# Nanobody mutations against a bacterial peptidase A2 domain-containing protein

Target, a peptidase A2 domain-containing protein from Bacteria: MQIELEAPPATASRVFAEPPVWQAMLDRHCELFTEMIPGSAVGFVPRTGSGIQPGKHVAGLVDSGSDVAMMRWMADGSGMVASVEPYPGFQGARVDLLFVADDVALAVMHASLDGDTLSSIKRLIRQGNIMFFVLRTKFELQDAGYEEFLDTLGLAFLGACR

Starting nanobody (VHH), numbered sequentially along the chain: EVQLVESGGGLVRAGGSLRLSCAASLRSSSLTALLVGWFRQDPGKEREFVAAIYWSRGSTSYPDSVKGRFTISKDNARNAVYLQMNNLKPEDTAVYYCAVLVLDSDTDRYDYYWGQGTQVTVSS

In silico complex, binder last:
């Protein structure tokens, strides 16, 4: 029997509430981030409750007083530091990339935290369960040292734009 | 393929307990279970999440409506998952479905498989 239902829930607050587990995962991959300029950041938000819709342009996504959480990975010169904060809306997020995860993506990310999390994110992007926004130019991302990280996620900015 | 069979439903008075079982039968070695969950559906309403257990991590998740009353557990040897339901209320009356989220290594895709459901009826 096939039934189209919402995925088993991992609410954003539950998935993102374990920064030490996310930090351990990021530390295992620190070589992807060593060339990133300090202050470079990516964000993760749930699709539900974020106000973000497929095909909506950036200008239409302002001023959400949303209760959803955002997980931030921020470069500090030696790697990425994970933290969780209330999502301040598209403009206030101050990230270079914003990943938007549906309920399936949240469940899979939670399931993979002690294993191959980055490969899971790559699959979720390819499958459409994670959509993303690039908030910097291609040149700015290259200068900030994103190349290896993007390649790992199947988002080689240069390859995808070819 | 995956086949899921729920059992253990029935009629019980309010305040009582039931234990549901979900037996999984995997037909392909390419499938890896990531989590198993229980859902329920009232007549005329949408399906509602009830409980989940993440297979590798062993962590569990519950909505507030059942937290403290329901417990999900697994038995790796039997490839089975259980839902212990205590202090049942008439509002818990529903068809209960087991579901599994898998990664298929042959297609590199995530997918869900669902059981047929088992009826739970809680009389006042």
């Amino acid at each position: 029997m096939q039934i189209e239902l919402e995925a088993p829930p991992a609410t954003a607050s539950r998935v993102f509430a374990e920064p030490p587990v996310w930090q351990a995962m990021l530390d295992r991959h620190c070589e992807l981030f060593t060339e990133m300029i300090p202050g470079s950041a990516v964000g993760f938000v749930p699709r539900t409750g974020s106000g973000i819709q497929p095909g909506k342009h950036v200008a239409g996504l302002v001023d959400s007083g949303s209760d959803v959480a955002m997980m931030r990975w921020m470069a500090d010169g030696s790697g990425m530091v994970a933290s969780v904060e209330p999502y301040p809306g598209f403009q206030g997020a101050r990230v270079d990339l914003l990943f938007v995860a549906d309920d399936v993506a949240l469940a899979v990310m939670h399931a993979s935290l002690d294993g191959d999390t980055l490969s899971s994110i790559k699959r979720l992007i390819r499958q459409g369960n994670i959509m993303f926004f690039v908030l910097r130019t291609k040149f700015e991302l290259q200068d900030a040292g994103y190349e290896e990280f993007l390649d790992t996620l199947g988002l080689a900015f240069l390859g995808a734009c070819r | 393929e995956v086949q899921l069979v729920e059992s253990g439903g029935g009629l019980v008075r309010a305040g009582g307990s039931l234990r549901l079982s979900c037996a999984a039968s995997l037909r392909s070695s390419s499938l890896t279970a990531l989590l198993v969950g229980w859902f329920r559906q009232d007549p005329g309403k949408e399906r509602e999440f009830v409980a989940a257990i993440y297979w590798s991590r062993g962590s569990t998740s519950y909505p507030d409506s059942v937290k403290g009353r329901f417990t999900i557990s697994k038995d790796n040897a039997r490839n089975a998952v259980y839902l212990q339901m205590n202090n049942l209320k008439p509002e818990d009356t529903a068809v209960y479905y087991c579901a599994v989220l898998v990664l298929d290594s042959d297609t590199d895709r995530y997918d869900y498989y669902w059981g047929q459901g088992t009826q739970v009826t809680v009389s006042s």

Nothing here was measured; every structure and every effect on binding is a computed prediction.

## L34K + Y54L + Y110L

For binding to the target, L34K + Y54L + Y110L was predicted to be strongly detrimental, and the starting design remained the parent sequence.

In the parent, Y110 of CDR3 lay against target V108, R123 and L124, hydrogen bonded to S120, and made a backbone hydrogen bond to Q127. Y54 of CDR2 rested on target H110 and A111, which L34 of CDR1 only grazed. The candidate could not be placed reliably on the target. Leucine lacks tyrosine's flat ring and hydroxyl, so either tyrosine replacement could explain the loss, and the new charge on K34 may have contributed.

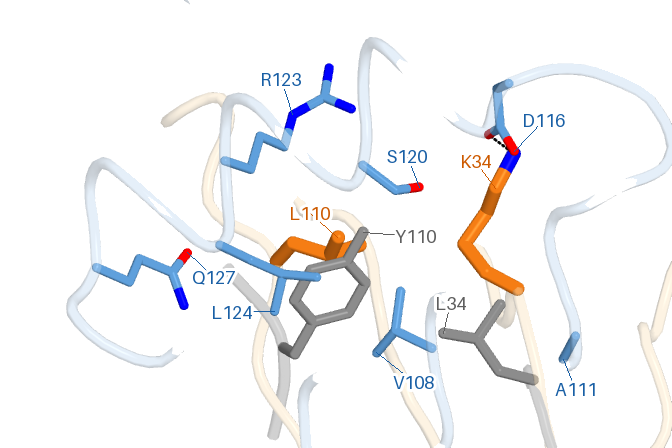
Y110L and L34K with target residues including V108, A111, S120 and R123, showing old side chains in gray, new ones in orange and the target's residues in blue. In every panel, a dashed line is a polar contact in that particular model; the discussion ignores those that don't recur across predictions.

## R57I + S61Q

R57I + S61Q, when placed in the parent sequence, favorably shifted predicted binding. The candidate became the new parent.

Both positions are in CDR2. R57 had leaned on target loop residue D114 without forming a salt bridge, and I57 kept that contact with a compact, less flexible side chain. S61 had hardly reached target R14, whereas the longer Q61 met target T11. Extra reach at 61 or a tidier fit at 57 could account for the gain, but neither was tested alone.

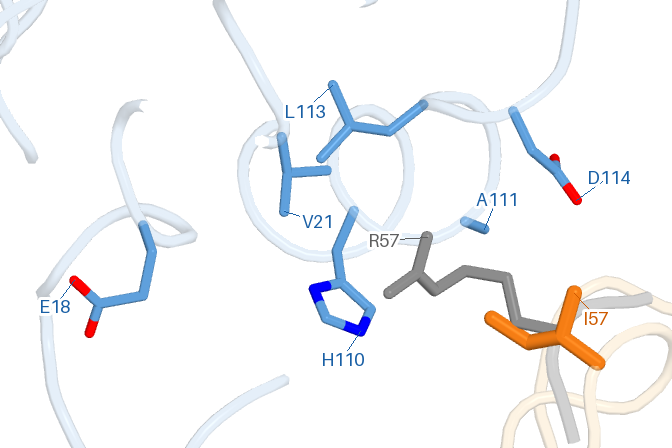
R57I with target D114, L113, A111 and H110.

## W55F + S105E

W55F + S105E appeared inconsequential for predicted binding and was not carried forward.

Neither position 55 in CDR2 nor 105 in CDR3 held a stable contact with the target, before or after mutation. The nanobody shifted, and its framework residue F39 lost contact with target P8 at no evident net cost.

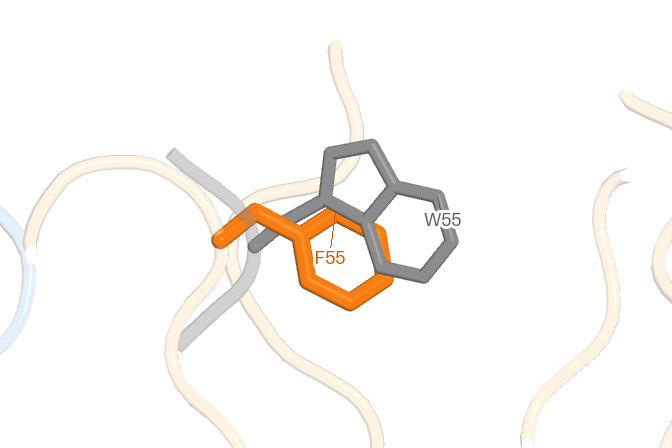
W55F, with the old binder laid onto the new pose and no target residue close enough to draw.

## Y54R + Y112I

The modelled effect of Y54R + Y112I on binding was strongly detrimental, so the parent sequence stood.

The parent's Y54 covered target A107, H110 and A111. Its Y112, in CDR3, touched target A7, P8 and V104 and made a backbone hydrogen bond to Q2. No dependable binding mode emerged for the candidate. A flexible, charged arginine was probably a poor match for a helix face made of alanines and a histidine, although the smaller side chain at 112 may also have mattered.

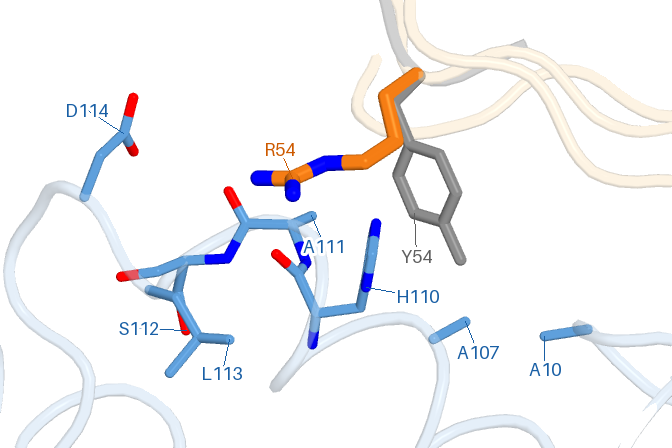
Y54R laid onto the parent's pose, with target A107, H110 and A111.

## D104N + S105E + Y112V

Placed in the parent sequence, D104N + S105E + Y112V left predicted binding about where it was. The mutations were not kept.

CDR3 positions 104 and 105 formed no lasting target contacts in either design. V112 still touched target A7 but gave up the tyrosine's contacts with Q2, P8 and V104, while binder D108 gained a backbone hydrogen bond to target R126. The ring at 112 therefore seemed dispensable, which pointed toward Y54R as the likelier problem in the previous candidate.

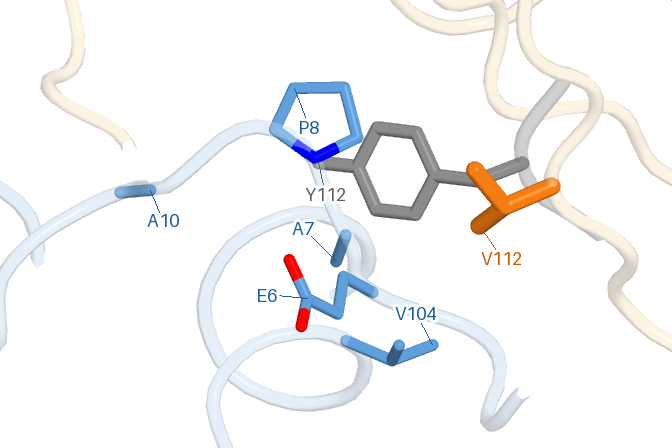
Y112V with target A7, P8 and V104.

## Y54R + I57W + L103F

Y54R + I57W + L103F appeared highly detrimental to binding in the prediction and was discarded.

The mutations altered the binder's contacts with the target's A107–A111 stretch (Y54), D114 (I57) and R123 (L103, in CDR3). The resulting placement was too uncertain to read. Y54R was common to this and an earlier large loss, again suggesting a mismatch at 54, but the bulky W57 and F103 could not be cleared on this evidence.

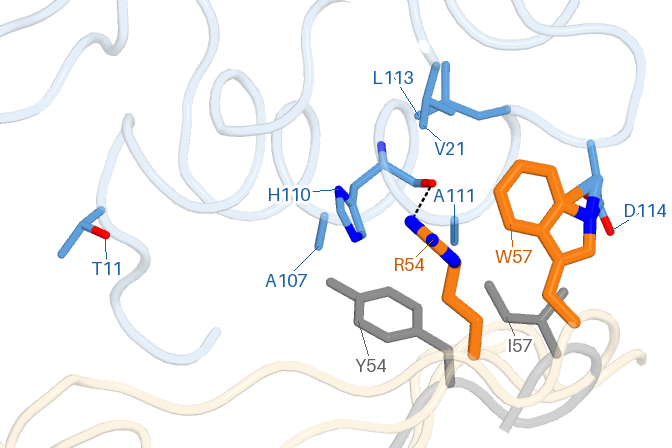
Y54R and I57W with target A107, H110, A111 and D114.

## W55F + L103F

For binding to the target, W55F + L103F was predicted to be neutral, and the parent sequence was retained.

Binder position 55 still had no consistent partner, and F103 lay against target R123 as the leucine had. An aromatic ring can stack well on arginine, though no net advantage showed here. Its tolerance made L103F an unlikely cause of the preceding loss.

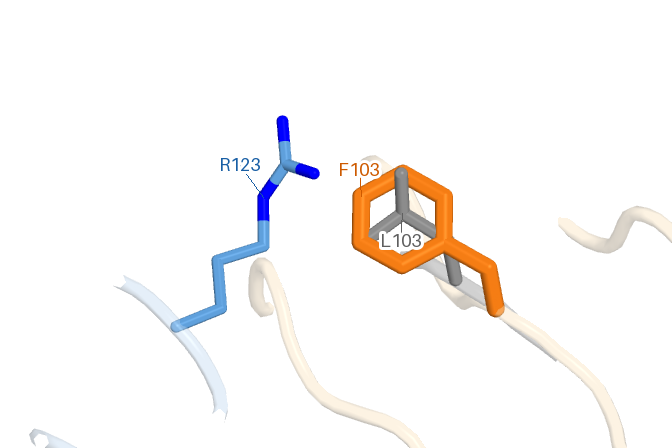
L103F with target R123.

## L103F + D104N + Y112V

In the parent sequence, L103F + D104N + Y112V shifted computed binding favorably. All three mutations were carried forward.

F103 stayed on target R123, N104 made no regular contact, and V112 only brushed target V104 in place of the tyrosine's broader contacts. As the nanobody repositioned, its F39 left target P8 and its D108 gained a backbone hydrogen bond to target R126.

Each mutation had already appeared in a neutral candidate. That one of those had also gained the R126 bond suggested the bond alone was insufficient. The benefit may have depended on the combination, and the contacts did not fully explain it.

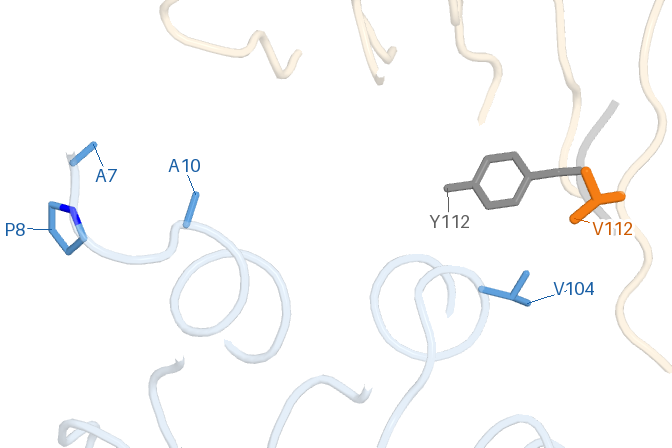
Y112V with target A7, P8, A10 and V104.

## L101W + Y110I

L101W + Y110I appeared very damaging to predicted binding, and neither mutation was adopted.

In the parent, CDR3 residues L101 and Y110 both touched target V108. Y110 also lay against target R123, L124 and Q127 and hydrogen bonded to S120, R123 and, through backbone, Q127. The candidate found no trustworthy position on the target. Isoleucine offers no side-chain hydrogen bonds and less surface, while tryptophan may have been too large for the space at 101.

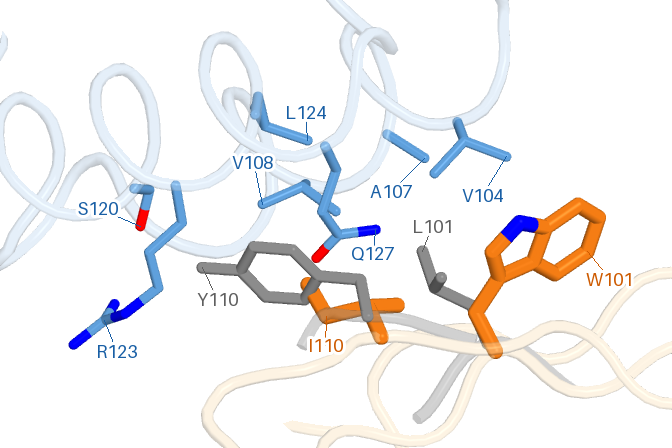
Y110I and L101W laid onto the parent's pose, with target V108, S120, R123, L124 and Q127.

## L35G + W55F

For binding to the target, L35G + W55F was modelled as beneficial, and this candidate became the parent sequence.

L35 of CDR1 had made only glancing contact with target A107, and neither G35 nor F55 engaged the target steadily. The gains came elsewhere as the nanobody shifted: binder S56 hydrogen bonded to target D114, and binder V112 settled against target V104. Removing the leucine side chain may have let the neighboring loops seat better. W55F had been in two neutral candidates, which hinted at a role for L35G, but those had a different parent and L35G was never isolated.

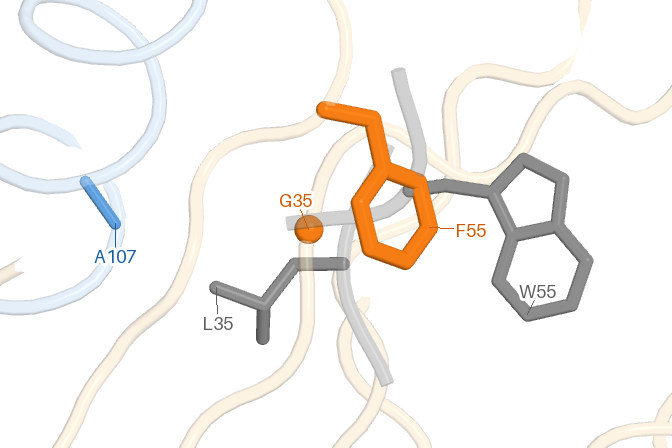
L35G and W55F with target A107.

## F103L + S105E

F103L + S105E, when placed in the parent sequence, unfavorably shifted predicted binding and was dropped.

The restored L103 still touched target R123, and E105, like the serine, had no steady partner, so the contacts did not explain the decline. Phenylalanine may have covered the arginine better. S105E had occurred in neutral candidates, but a cost from its charge in this parent could not be excluded.

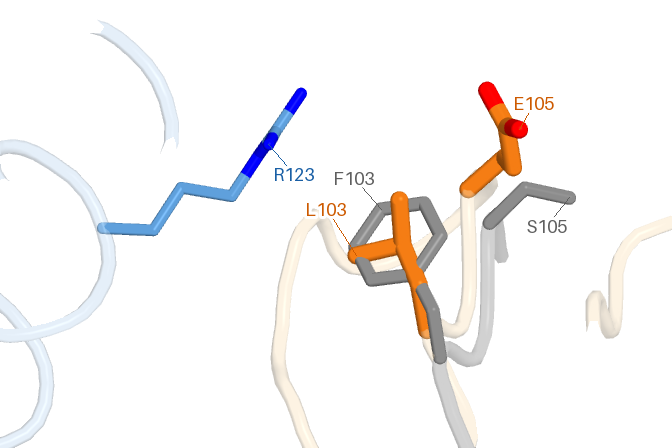
F103L and S105E with target R123.

## S59N + Y110L + D111E

S59N + Y110L + D111E appeared strongly detrimental to computed binding, leaving the parent sequence unchanged.

S59 of CDR2 had hydrogen bonded to target H110, whereas D111 of CDR3 had no persistent contact. Binder Y110 had spanned target V108, S120, R123, L124 and Q127. The candidate's placement was unreliable. Losing the tyrosine's ring and hydroxyl was the likeliest cause, in line with earlier replacements, although the longer N59 may also have disturbed the bond to the histidine.

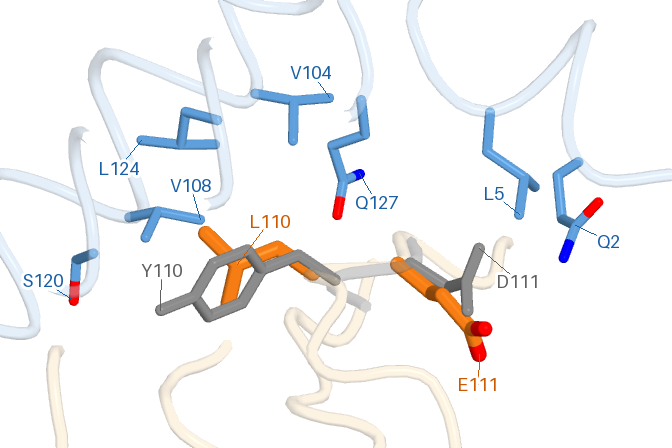
Y110L and D111E laid onto the parent's pose, with target V104, V108, S120, L124 and Q127.

## Y54E + V112I

The predicted effect of Y54E + V112I on binding was strongly detrimental, and the candidate was set aside.

Binder Y54 had covered target A107, H110 and A111, and V112 had rested on target V104. No credible complex was obtained. Isoleucine adds just one carbon to valine, so suspicion fell mainly on E54, which, like arginine, traded an aromatic face for a charge. However, I112 had only ever been tried alongside a Y54 mutation, so its own effect remained unknown.

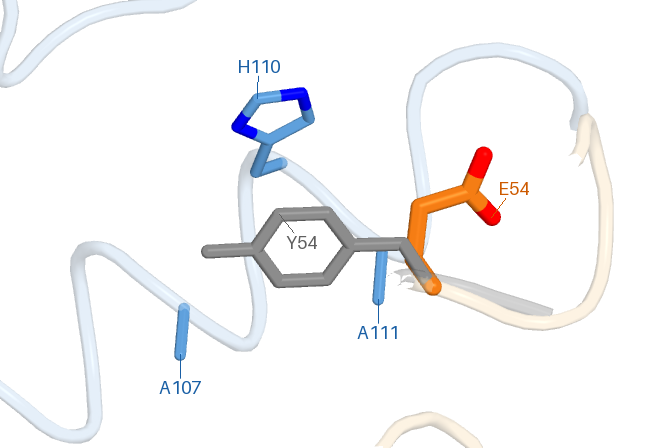
Y54E laid onto the parent's pose, with target A107, H110 and A111.

## D108Y + Y110E

Introduced into the parent sequence, D108Y + Y110E sharply worsened predicted binding. Neither mutation was retained.

D108 of CDR3 had formed salt bridges with target R123 and R126, which tyrosine cannot make. E110 put a charge where the ring had met hydrophobic target residues V108 and L124. The candidate could not be positioned with any certainty. Moving the acid from 108 to 110 preserved net charge, so the location of each kind of side chain presumably mattered.

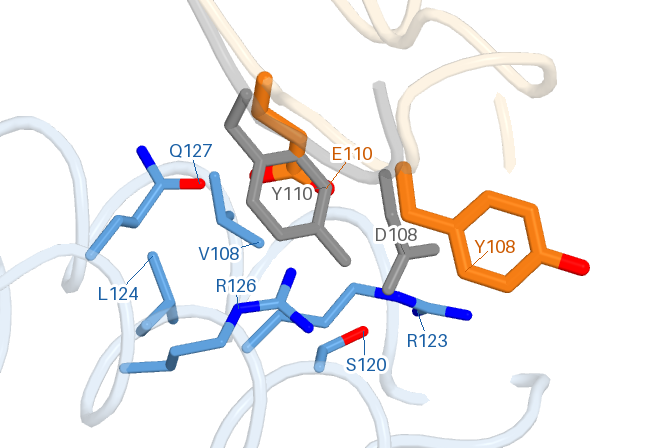
Y110E and D108Y laid onto the parent's pose, with target V108, R123, L124 and R126.

## Y54N + R109G

Y54N + R109G appeared highly detrimental to modelled binding, and the parent sequence was kept.

The nanobody adopted a shifted position. N54 hydrogen bonded to target H110, including its backbone, and touched A111, but lost the tyrosine's contact with A107. R109 of CDR3 had lain against target Q127, whereas G109 only skimmed R126 and Q127. The new hydrogen bonds apparently did not offset the lost surface, and glycine may also have loosened the loop.

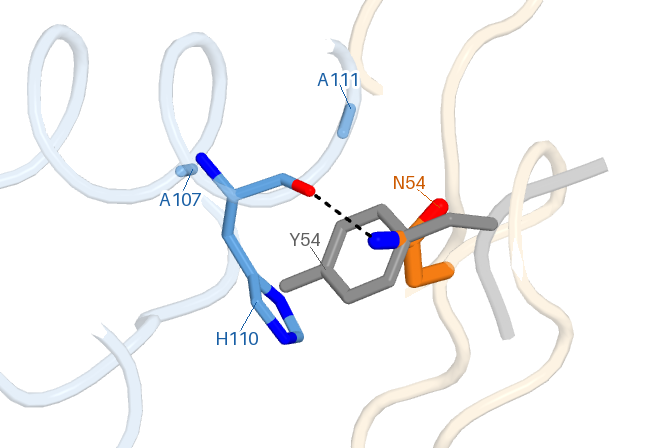
Y54N with target A107, H110 and A111.

## The resulting design

The best design carried L35G + W55F + R57I + S61Q + L103F + D104N + Y112V. It was predicted to bind far better than the start, with a confidently modelled interface.

Sequence: EVQLVESGGGLVRAGGSLRLSCAASLRSSSLTALGVGWFRQDPGKEREFVAAIYFSIGSTQYPDSVKGRFTISKDNARNAVYLQMNNLKPEDTAVYYCAVLVFNSDTDRYDVYWGQGTQVTVSS

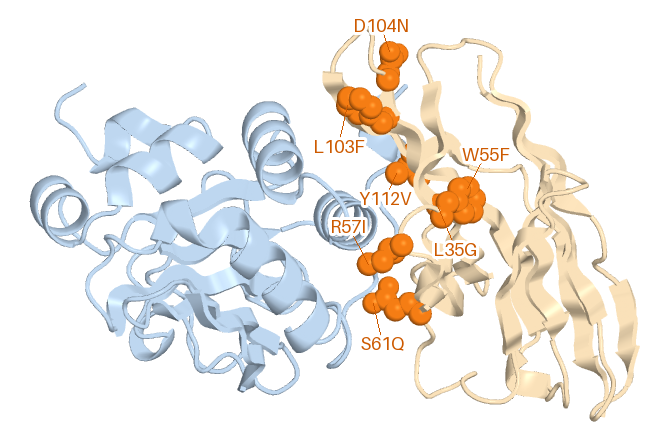
The whole final complex, with the target in pale blue, the binder in pale orange and side chains that differ from the start as orange spheres.

## What the predictions favor for this target

The predictions favored two binder tyrosines on a largely helical target surface. Y54 covered target A107, H110 and A111, while Y110 combined nonpolar contact at target V108 and L124 with hydrogen bonds to S120, R123 and Q127. Every candidate that replaced either fared far worse, though each also carried other mutations. Aliphatic or charged replacements at both sites, and asparagine at 54, looked best avoided.

In CDR3, the favored arrangement put an acid at 108 against target R123 and R126, phenylalanine at 103 on R123, and R109 along Q127. Modest hydrophobic side chains, L101 and V112, met target A107, V108 and V104. Tryptophan at 101, tyrosine at 108 and glycine at 109 occurred only in large predicted losses, always with a key tyrosine replaced.

In CDR2, the best model used small hydroxyl groups at S56 and S59 to bond to target D114 and H110, with I57 beside D114. Q61 touched target H110 and bonded to the backbone of R14. Framework K67 remained near target R14, a like-charge pairing that was never tested. G35, F55 and N104 came with predicted gains despite lacking steady target contacts, so the predictions favored keeping the tyrosines and salt bridges intact while varying the residues around them.